A proline sits in an exposed loop of our target, offering a small nonpolar ring to pack against, with backbone groups and acidic side chains close by. The protein is a cytokinin riboside 5'-monophosphate phosphoribohydrolase from Oscillospiraceae.

Here is the target sequence: MPKKYYACVYGGASTKLDDIYIKEVEKLGKLIADNNFSLVYGAGASGCMGAVARGVENNGGYVMGISPHFIESFEPIFPCDNTVMVDTMAERKTLMEKHADIFIIAPGGIGTMDEFFQVLTLKYLNRLSIPIVILNIEGFYDSLIALIDNLVKNKAVIPEITSYYDVVESVDDELLLGYFKKIKG

And here is our starting minibinder, 70 residues long: SSPEDEAEDRAAILFNLKKIKMVIGYAQRAVKNYKESGGLVTPEILKMKLTTYAELIVRRAQHIKDTLAK

In silico complex, binder last:
């Protein structure tokens, strides 16, 4: 049965990522399960997506996957506890956002960046108040952080944009652990 | 072992069998989609998907073995 609260994890499907990323994201799944959160994510069985789903399931947690029909032909699907199929990427993002009590950005590619910038934009526009945490394993997202800092430097965005997300280096970071405790209340 | 422990073990075995059944269905659909894709799904994509599905089945079979070995 699903838990009351959901961690929404965005992450990539690449099977070519260094094992250090995969292992840390699997530990993220364990953290989610141990804190009695359900997982909502993109339903993938590969890469960081597969890692977080395994971590949750292996530790007795609940896995909800949301996937567009057209992706199934190209990526393997994880046997989630609940799999919701949608027709478009926009529907996928909306439904994931609807369930989320925290967003966690695991290593990923262009699709993960699309998801991150959408929820960041929604927070900036006061359409969401949900925490966003970037899991910056081994500096994976150093360039993303620098990109946003440069947007602030050039006055393309307000300085407060960086207050709408947090950056942690590992699953063990007290900030991330604190969010799980705070959200449950 | 208690009746509660035996019920938990039985539930864990059935859970893993259910997941294996799901993955078998995914693998069968992957082969069907490959054949019907007109080349859009490459042999490399199919191999990657079937390898992933095989690994998922192995992990669940191992969980069943571990449960029975208690």
């Amino acid at each position: 049965m699903p838990k009351k609260y959901y961690a929404c994890v965005y992450g990539g499907a690449s099977t070519k990522l260094d094992d250090i990323y995969i292992k840390e994201v699997e530990k993220l799944g364990k953290l989610i399960a141990d804190n009695n959160f359900s997982l909502v994510y993109g339903a993938g069985a590969s890469g960081c997506m597969g890692a977080v789903a395994r971590g949750v399931e292996n530790n007795g947690g609940y896995v909800m996957g949301i996937s567009p029909h057209f992706i199934e032909s190209f990526e393997p699907i994880f046997p989630c506890d609940n799999t919701v199929m949608v027709d478009t990427m926009a529907e996928r993002k909306t439904l994931m956002e609807k369930h989320a009590d925290i967003f966690i950005i695991a290593p990923g590619g262009i699709g993960t960046m699309d998801e991150f910038f959408q929820v960041l934009t929604l927070k900036y526009l006061n359409r969401l108040s949900i925490p966003i945490v970037i899991l910056n394993i081994e500096g994976f997202y150093d360039s993303l952080i620098a990109l946003i800092d440069n947007l602030v430097k050039n006055k393309a965005v307000i300085p407060e944009i960086t207050s709408y997300y947090d950056v942690v280096e590992s699953v063990d970071d007290e900030l991330l652990l604190g969010y799980f405790k705070k959200i449950k209340g | 072992s208690s009746p509660e422990d035996e019920a938990e073990d039985r539930a864990a075995i059935l859970f893993n069998l259910k997941k294996i059944k799901m993955v078998i269905g995914y693998a069968q659909r992957a082969v069907k989609n490959y054949k019907e894709s007109g080349g859009l799904v490459t042999p490399e994509i199919l191999k990657m998907k079937l390898t992933t599905y095989a690994e998922l089945i192995v992990r669940r079979a191992q969980h069943i073995k571990d449960t029975l070995a208690k």

That proline is target P79, and two binder helices lie against its loop and the neighbouring target helices. Every structure and every change in binding you will meet is computed from modelled interfaces, not measured. Each step makes its swaps on the running best, initially the starting design.

We begin with Y53L/H63A, in the binder's second helix. Y53 packs against target P76 and hydrogen-bonds to the backbone of I77, while H63 only grazes target N58. Predicted affinity falls sharply. Leucine keeps the P76 contact but has no hydroxyl for the hydrogen bond, and alanine makes no steady contact. The tyrosine is the likelier loss, though the swaps come together.

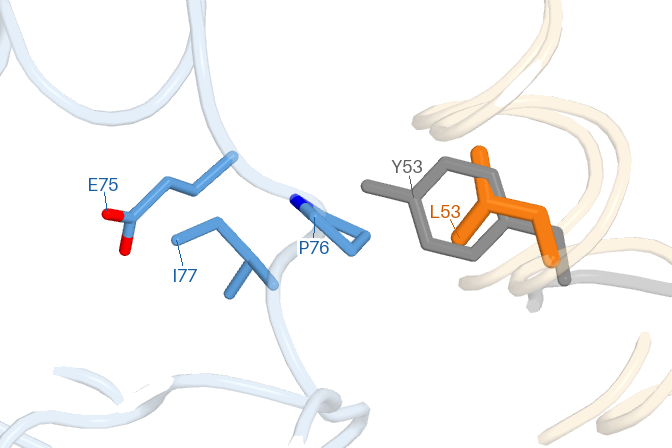
Y53L beside target E75, P76 and I77, with the old side chain gray, the new one orange and target residues blue. These views use one predicted model apiece and draw its polar contacts as dashes; the description keeps to bonds found in a majority of the models.

Next comes V23L/K49Y. V23, in the first helix, rests on target P79. K49, in the second, touches target E75 and P76 and hydrogen-bonds to the backbone of E72 and S73. The pair is predicted to bind worse. Leucine still meets P79 and tyrosine makes backbone bonds of its own, but binder V41 and I45 lose target S73 and F74. Perhaps the added bulk nudges them away.

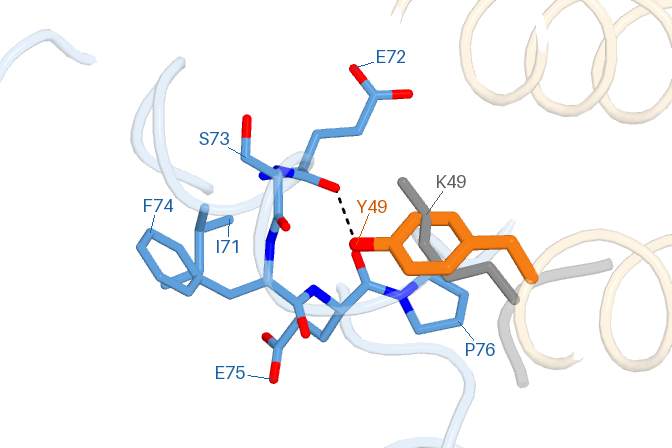
K49Y with target I71 through P76.

M22Q replaces a first-helix methionine lying against target P79. This swap is predicted to diminish binding. Glutamine keeps that contact and even adds a hydrogen bond to the backbone of target C80, so the position seems to value nonpolar packing more.

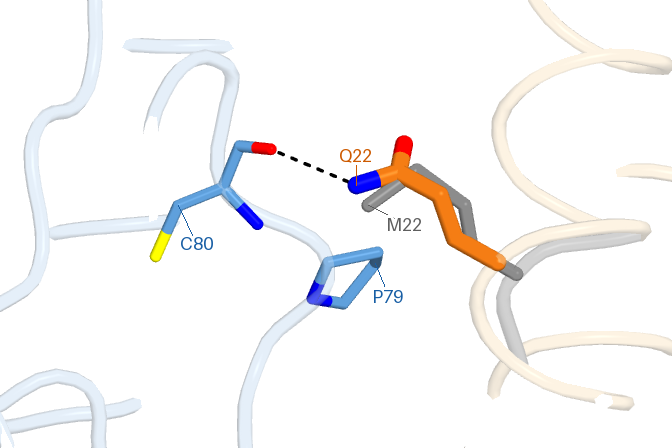
M22Q with target P79 and C80.

M22S/R60M changes that methionine again, along with a second-helix arginine that forms a salt bridge with target E57. Predicted affinity falls. Serine has no steady contact, and the new methionine trades the bridge for packing on P79. Shortening residue 22 plausibly uncovers part of the proline, but either swap could contribute.

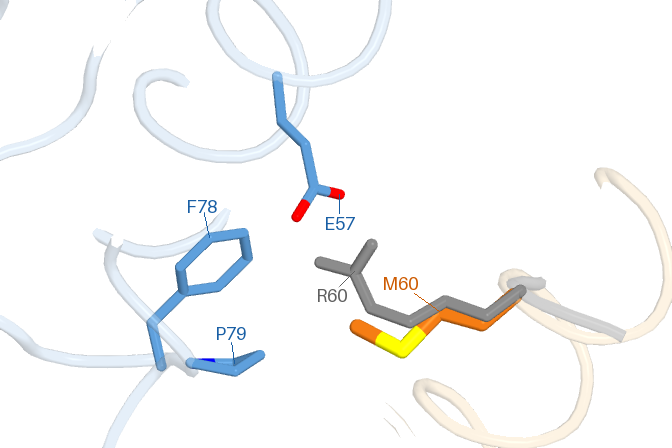
R60M with target E57, F78 and P79.

Now take K19I/L56F. K19, in the first helix, bridges to target E57 and D81, hydrogen-bonds to the backbone of P79 and C80, and packs on P79. L56, in the second, touches target F78. The step is predicted to be severely damaging. Phenylalanine reaches target A45, F78 and P79, but isoleucine keeps only the P79 packing, and binder Y26 loses that proline. Removing a positive charge between two acids is probably costly.

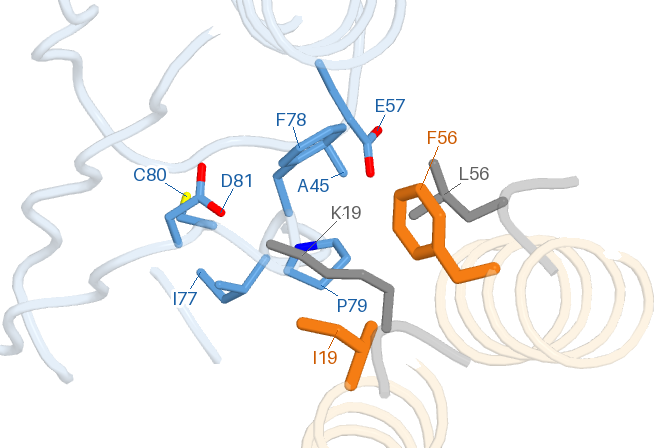
K19I/L56F with target A45, E57 and I77 through D81.

K19N/R59K pairs another swap of that lysine with one at R59, which lies against the similarly charged target R54. The variant is predicted to bind far worse. K59 hydrogen-bonds to target N58, while N19 retains only the P79 packing. A short, neutral amide apparently cannot stand in for lysine's reach and charge.

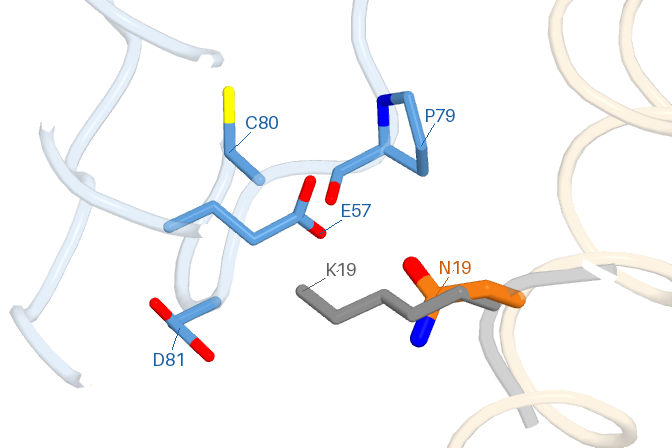
K19N with target E57, P79, C80 and D81.

R60V changes only the arginine paired with target E57. It is predicted to be tolerated, with about the same affinity. Valine makes no steady contact, binder L56 gains P79, and K19 loses its backbone bonds but keeps its salt bridges. So the R60 bridge looks dispensable, which casts more suspicion on M22S in the earlier pair.

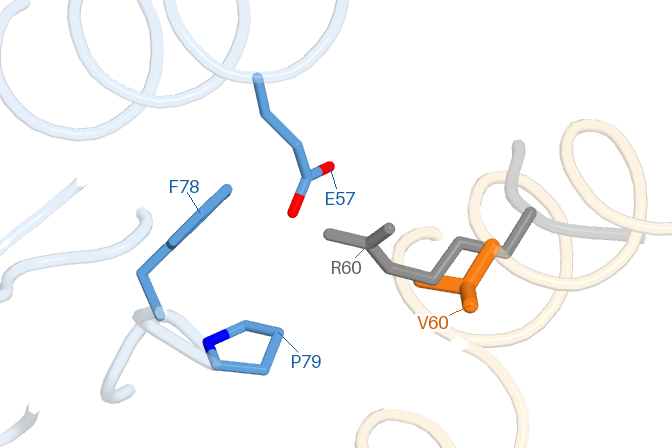
R60V with target E57, F78 and P79.

With L56I, we alter the leucine that rests on target F78. Predicted affinity holds about steady. Isoleucine packs on P79 instead, seemingly an even exchange of nonpolar contacts. The starting design remains the running best.

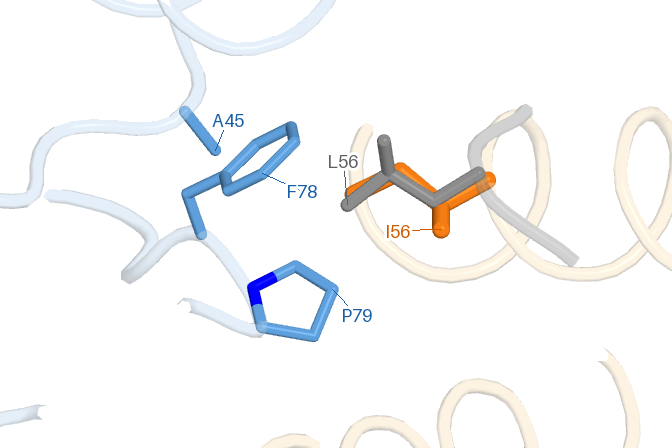
L56I with target A45, F78 and P79.

R29K/Y53P changes a first-helix arginine, which packs and pairs with target E72, and the tyrosine that holds target P76 and I77. Predicted binding drops steeply. The model cannot place this variant with confidence, so we have no contacts to read. Proline lacks the backbone NH a helix needs and may disrupt the second helix.

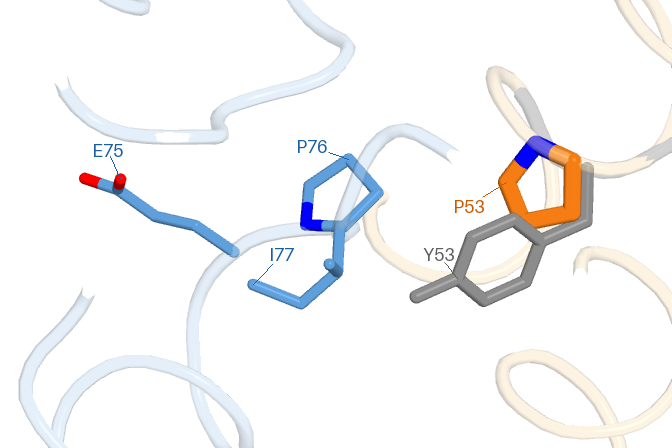
Y53P, with the variant laid onto the earlier design's pose, beside target E75, P76 and I77.

In K49I/H63K, we return to the lysine lying along target E72 to P76 and the histidine at the fringe of target N58. Together they are predicted to boost binding. Isoleucine gives up the backbone bonds and packs on target F74, E75 and P76, while K63 bridges to E57 and hydrogen-bonds to N58. Binder N33 also bonds to target S73, and V41 gains F74. Nonpolar packing and the new charge pair could both help. Both swaps enter the running best.

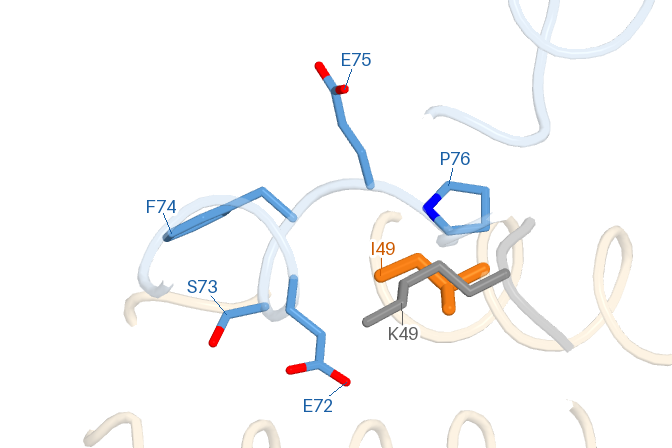
K49I with target E72 through P76.

K19Q/V23Q changes two residues that touch target P79; here K19 also bridges to D81 and bonds to the loop backbone. A large fall in affinity is predicted. Both glutamines reach P79, but the lysine's polar contacts vanish, and binder F15 and Y26 lose E57 and P79 respectively. The missing charge is again a likely cause, although V23Q may share the blame.

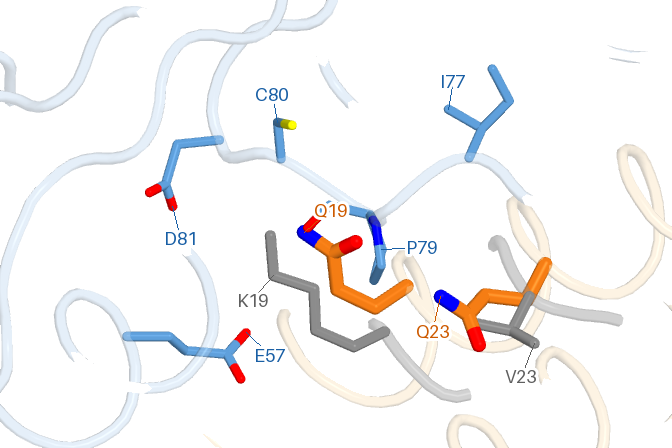
K19Q/V23Q with target E57, I77, P79, C80 and D81.

R60Y revisits the arginine that bridges to target E57. Predicted affinity rises. Tyrosine hydrogen-bonds to E57 and packs on both E57 and P79. Binder K19 and R59 now bridge to E57, and R59 bonds to N58 with its charge no longer close to target R54. Unlike valine, the ring offers broad packing plus a hydroxyl, while its neighbours appear to satisfy the acid. We carry R60Y forward.

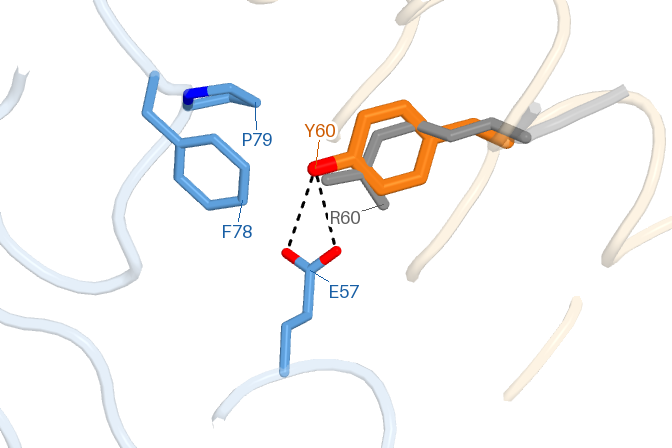
R60Y with target E57, F78 and P79.

T52W replaces a second-helix threonine that sits against target A45 and P76. The design is predicted to bind worse. Tryptophan keeps both contacts and adds target T15 and S46, so the contacts do not explain the decline. The large ring may simply fit awkwardly.

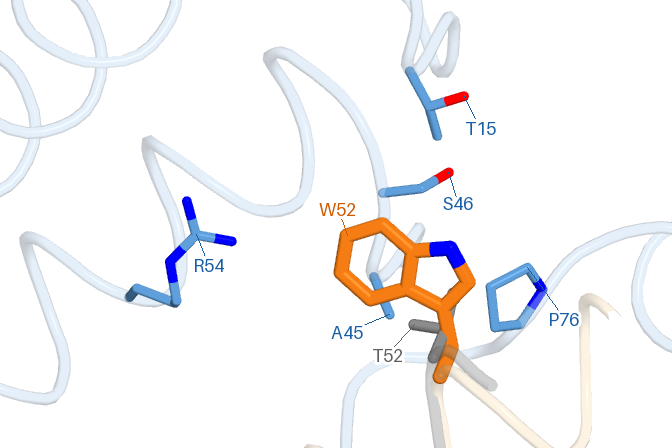
T52W with target T15, A45, S46, R54 and P76.

L56Y puts a ring where leucine meets target F78. Predicted binding is essentially unchanged. Tyrosine packs on target A45, R54 and F78 and hydrogen-bonds to R54 and the A45 backbone. However, binder T52 loses A45 and R59 again nears the charge of R54, possibly cancelling those gains. Leucine stays.

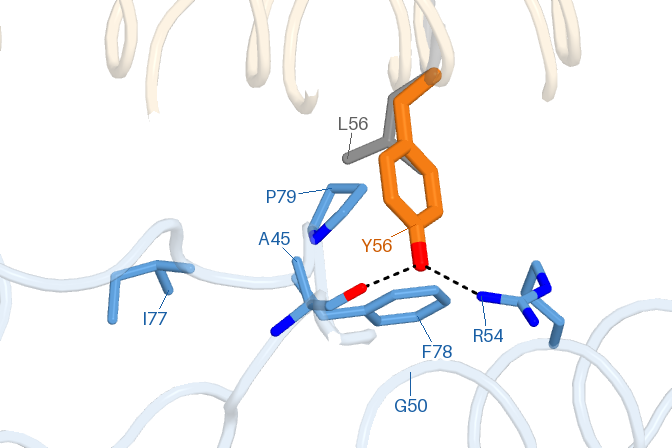
L56Y with target A45, G50, R54, I77, F78 and P79.

Then consider K19T/R59K. K19 holds target E57, D81 and P79, while R59 packs on target R54 and bonds to E57 and N58. This is predicted to diminish binding greatly. K59 preserves the arginine's polar contacts, but T19 keeps only P79, and binder F15, Y26 and T52 each lose a contact. Every K19 replacement has come with a second swap, yet their shared decline points to the lysine.

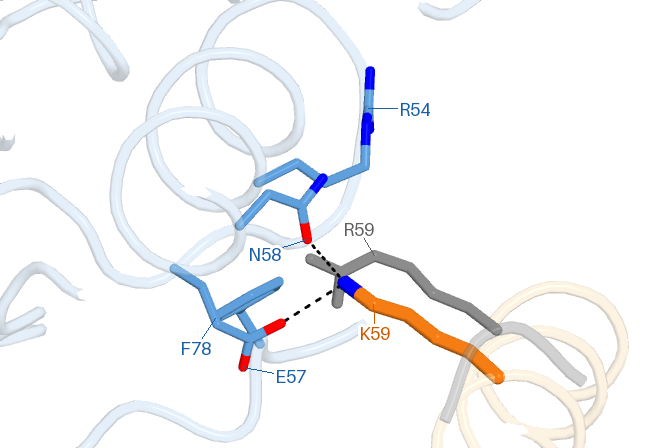
R59K with target R54, E57, N58 and F78.

The best design overall carries K49I/R60Y/H63K. Its modelled interface is confident, and it is predicted to bind far better than the start.

Its sequence is: SSPEDEAEDRAAILFNLKKIKMVIGYAQRAVKNYKESGGLVTPEILKMILTTYAELIVRYAQKIKDTLAK

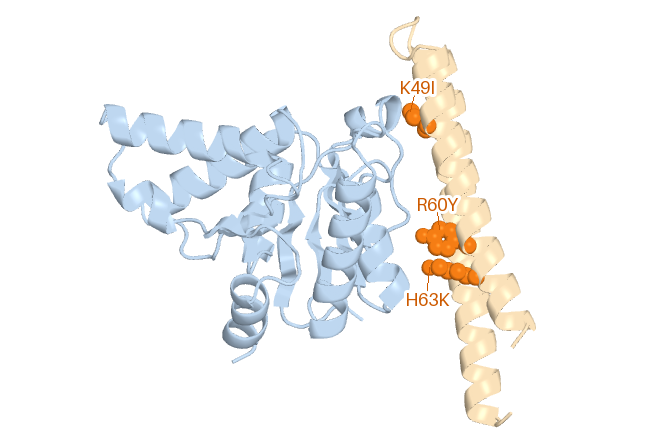
The whole final complex, target pale blue and binder pale orange, with side chains that differ from the start as orange spheres.

So what does this target want? The predictions favor a lysine at binder position 19, reaching target E57 and D81, and nonpolar cover for target P79 from M22, V23 and Y26. They favor tyrosine at 60, where it both packs and bonds to E57, and probably at 53, against P76 and the I77 backbone. Isoleucine at 49, over target F74 to P76, and lysine at 63, beside E57 and N58, are favored as a pair. Position 56 accepts leucine, isoleucine or tyrosine about equally.

The predictions argue against neutral residues at 19, polar ones at 22, tryptophan at 52 and, more tentatively, tyrosine at 49 or proline within the second helix. Extra contacts alone do not ensure better predicted binding here: what seems to count is covering the loop's nonpolar rings while keeping positive charges within reach of the acids.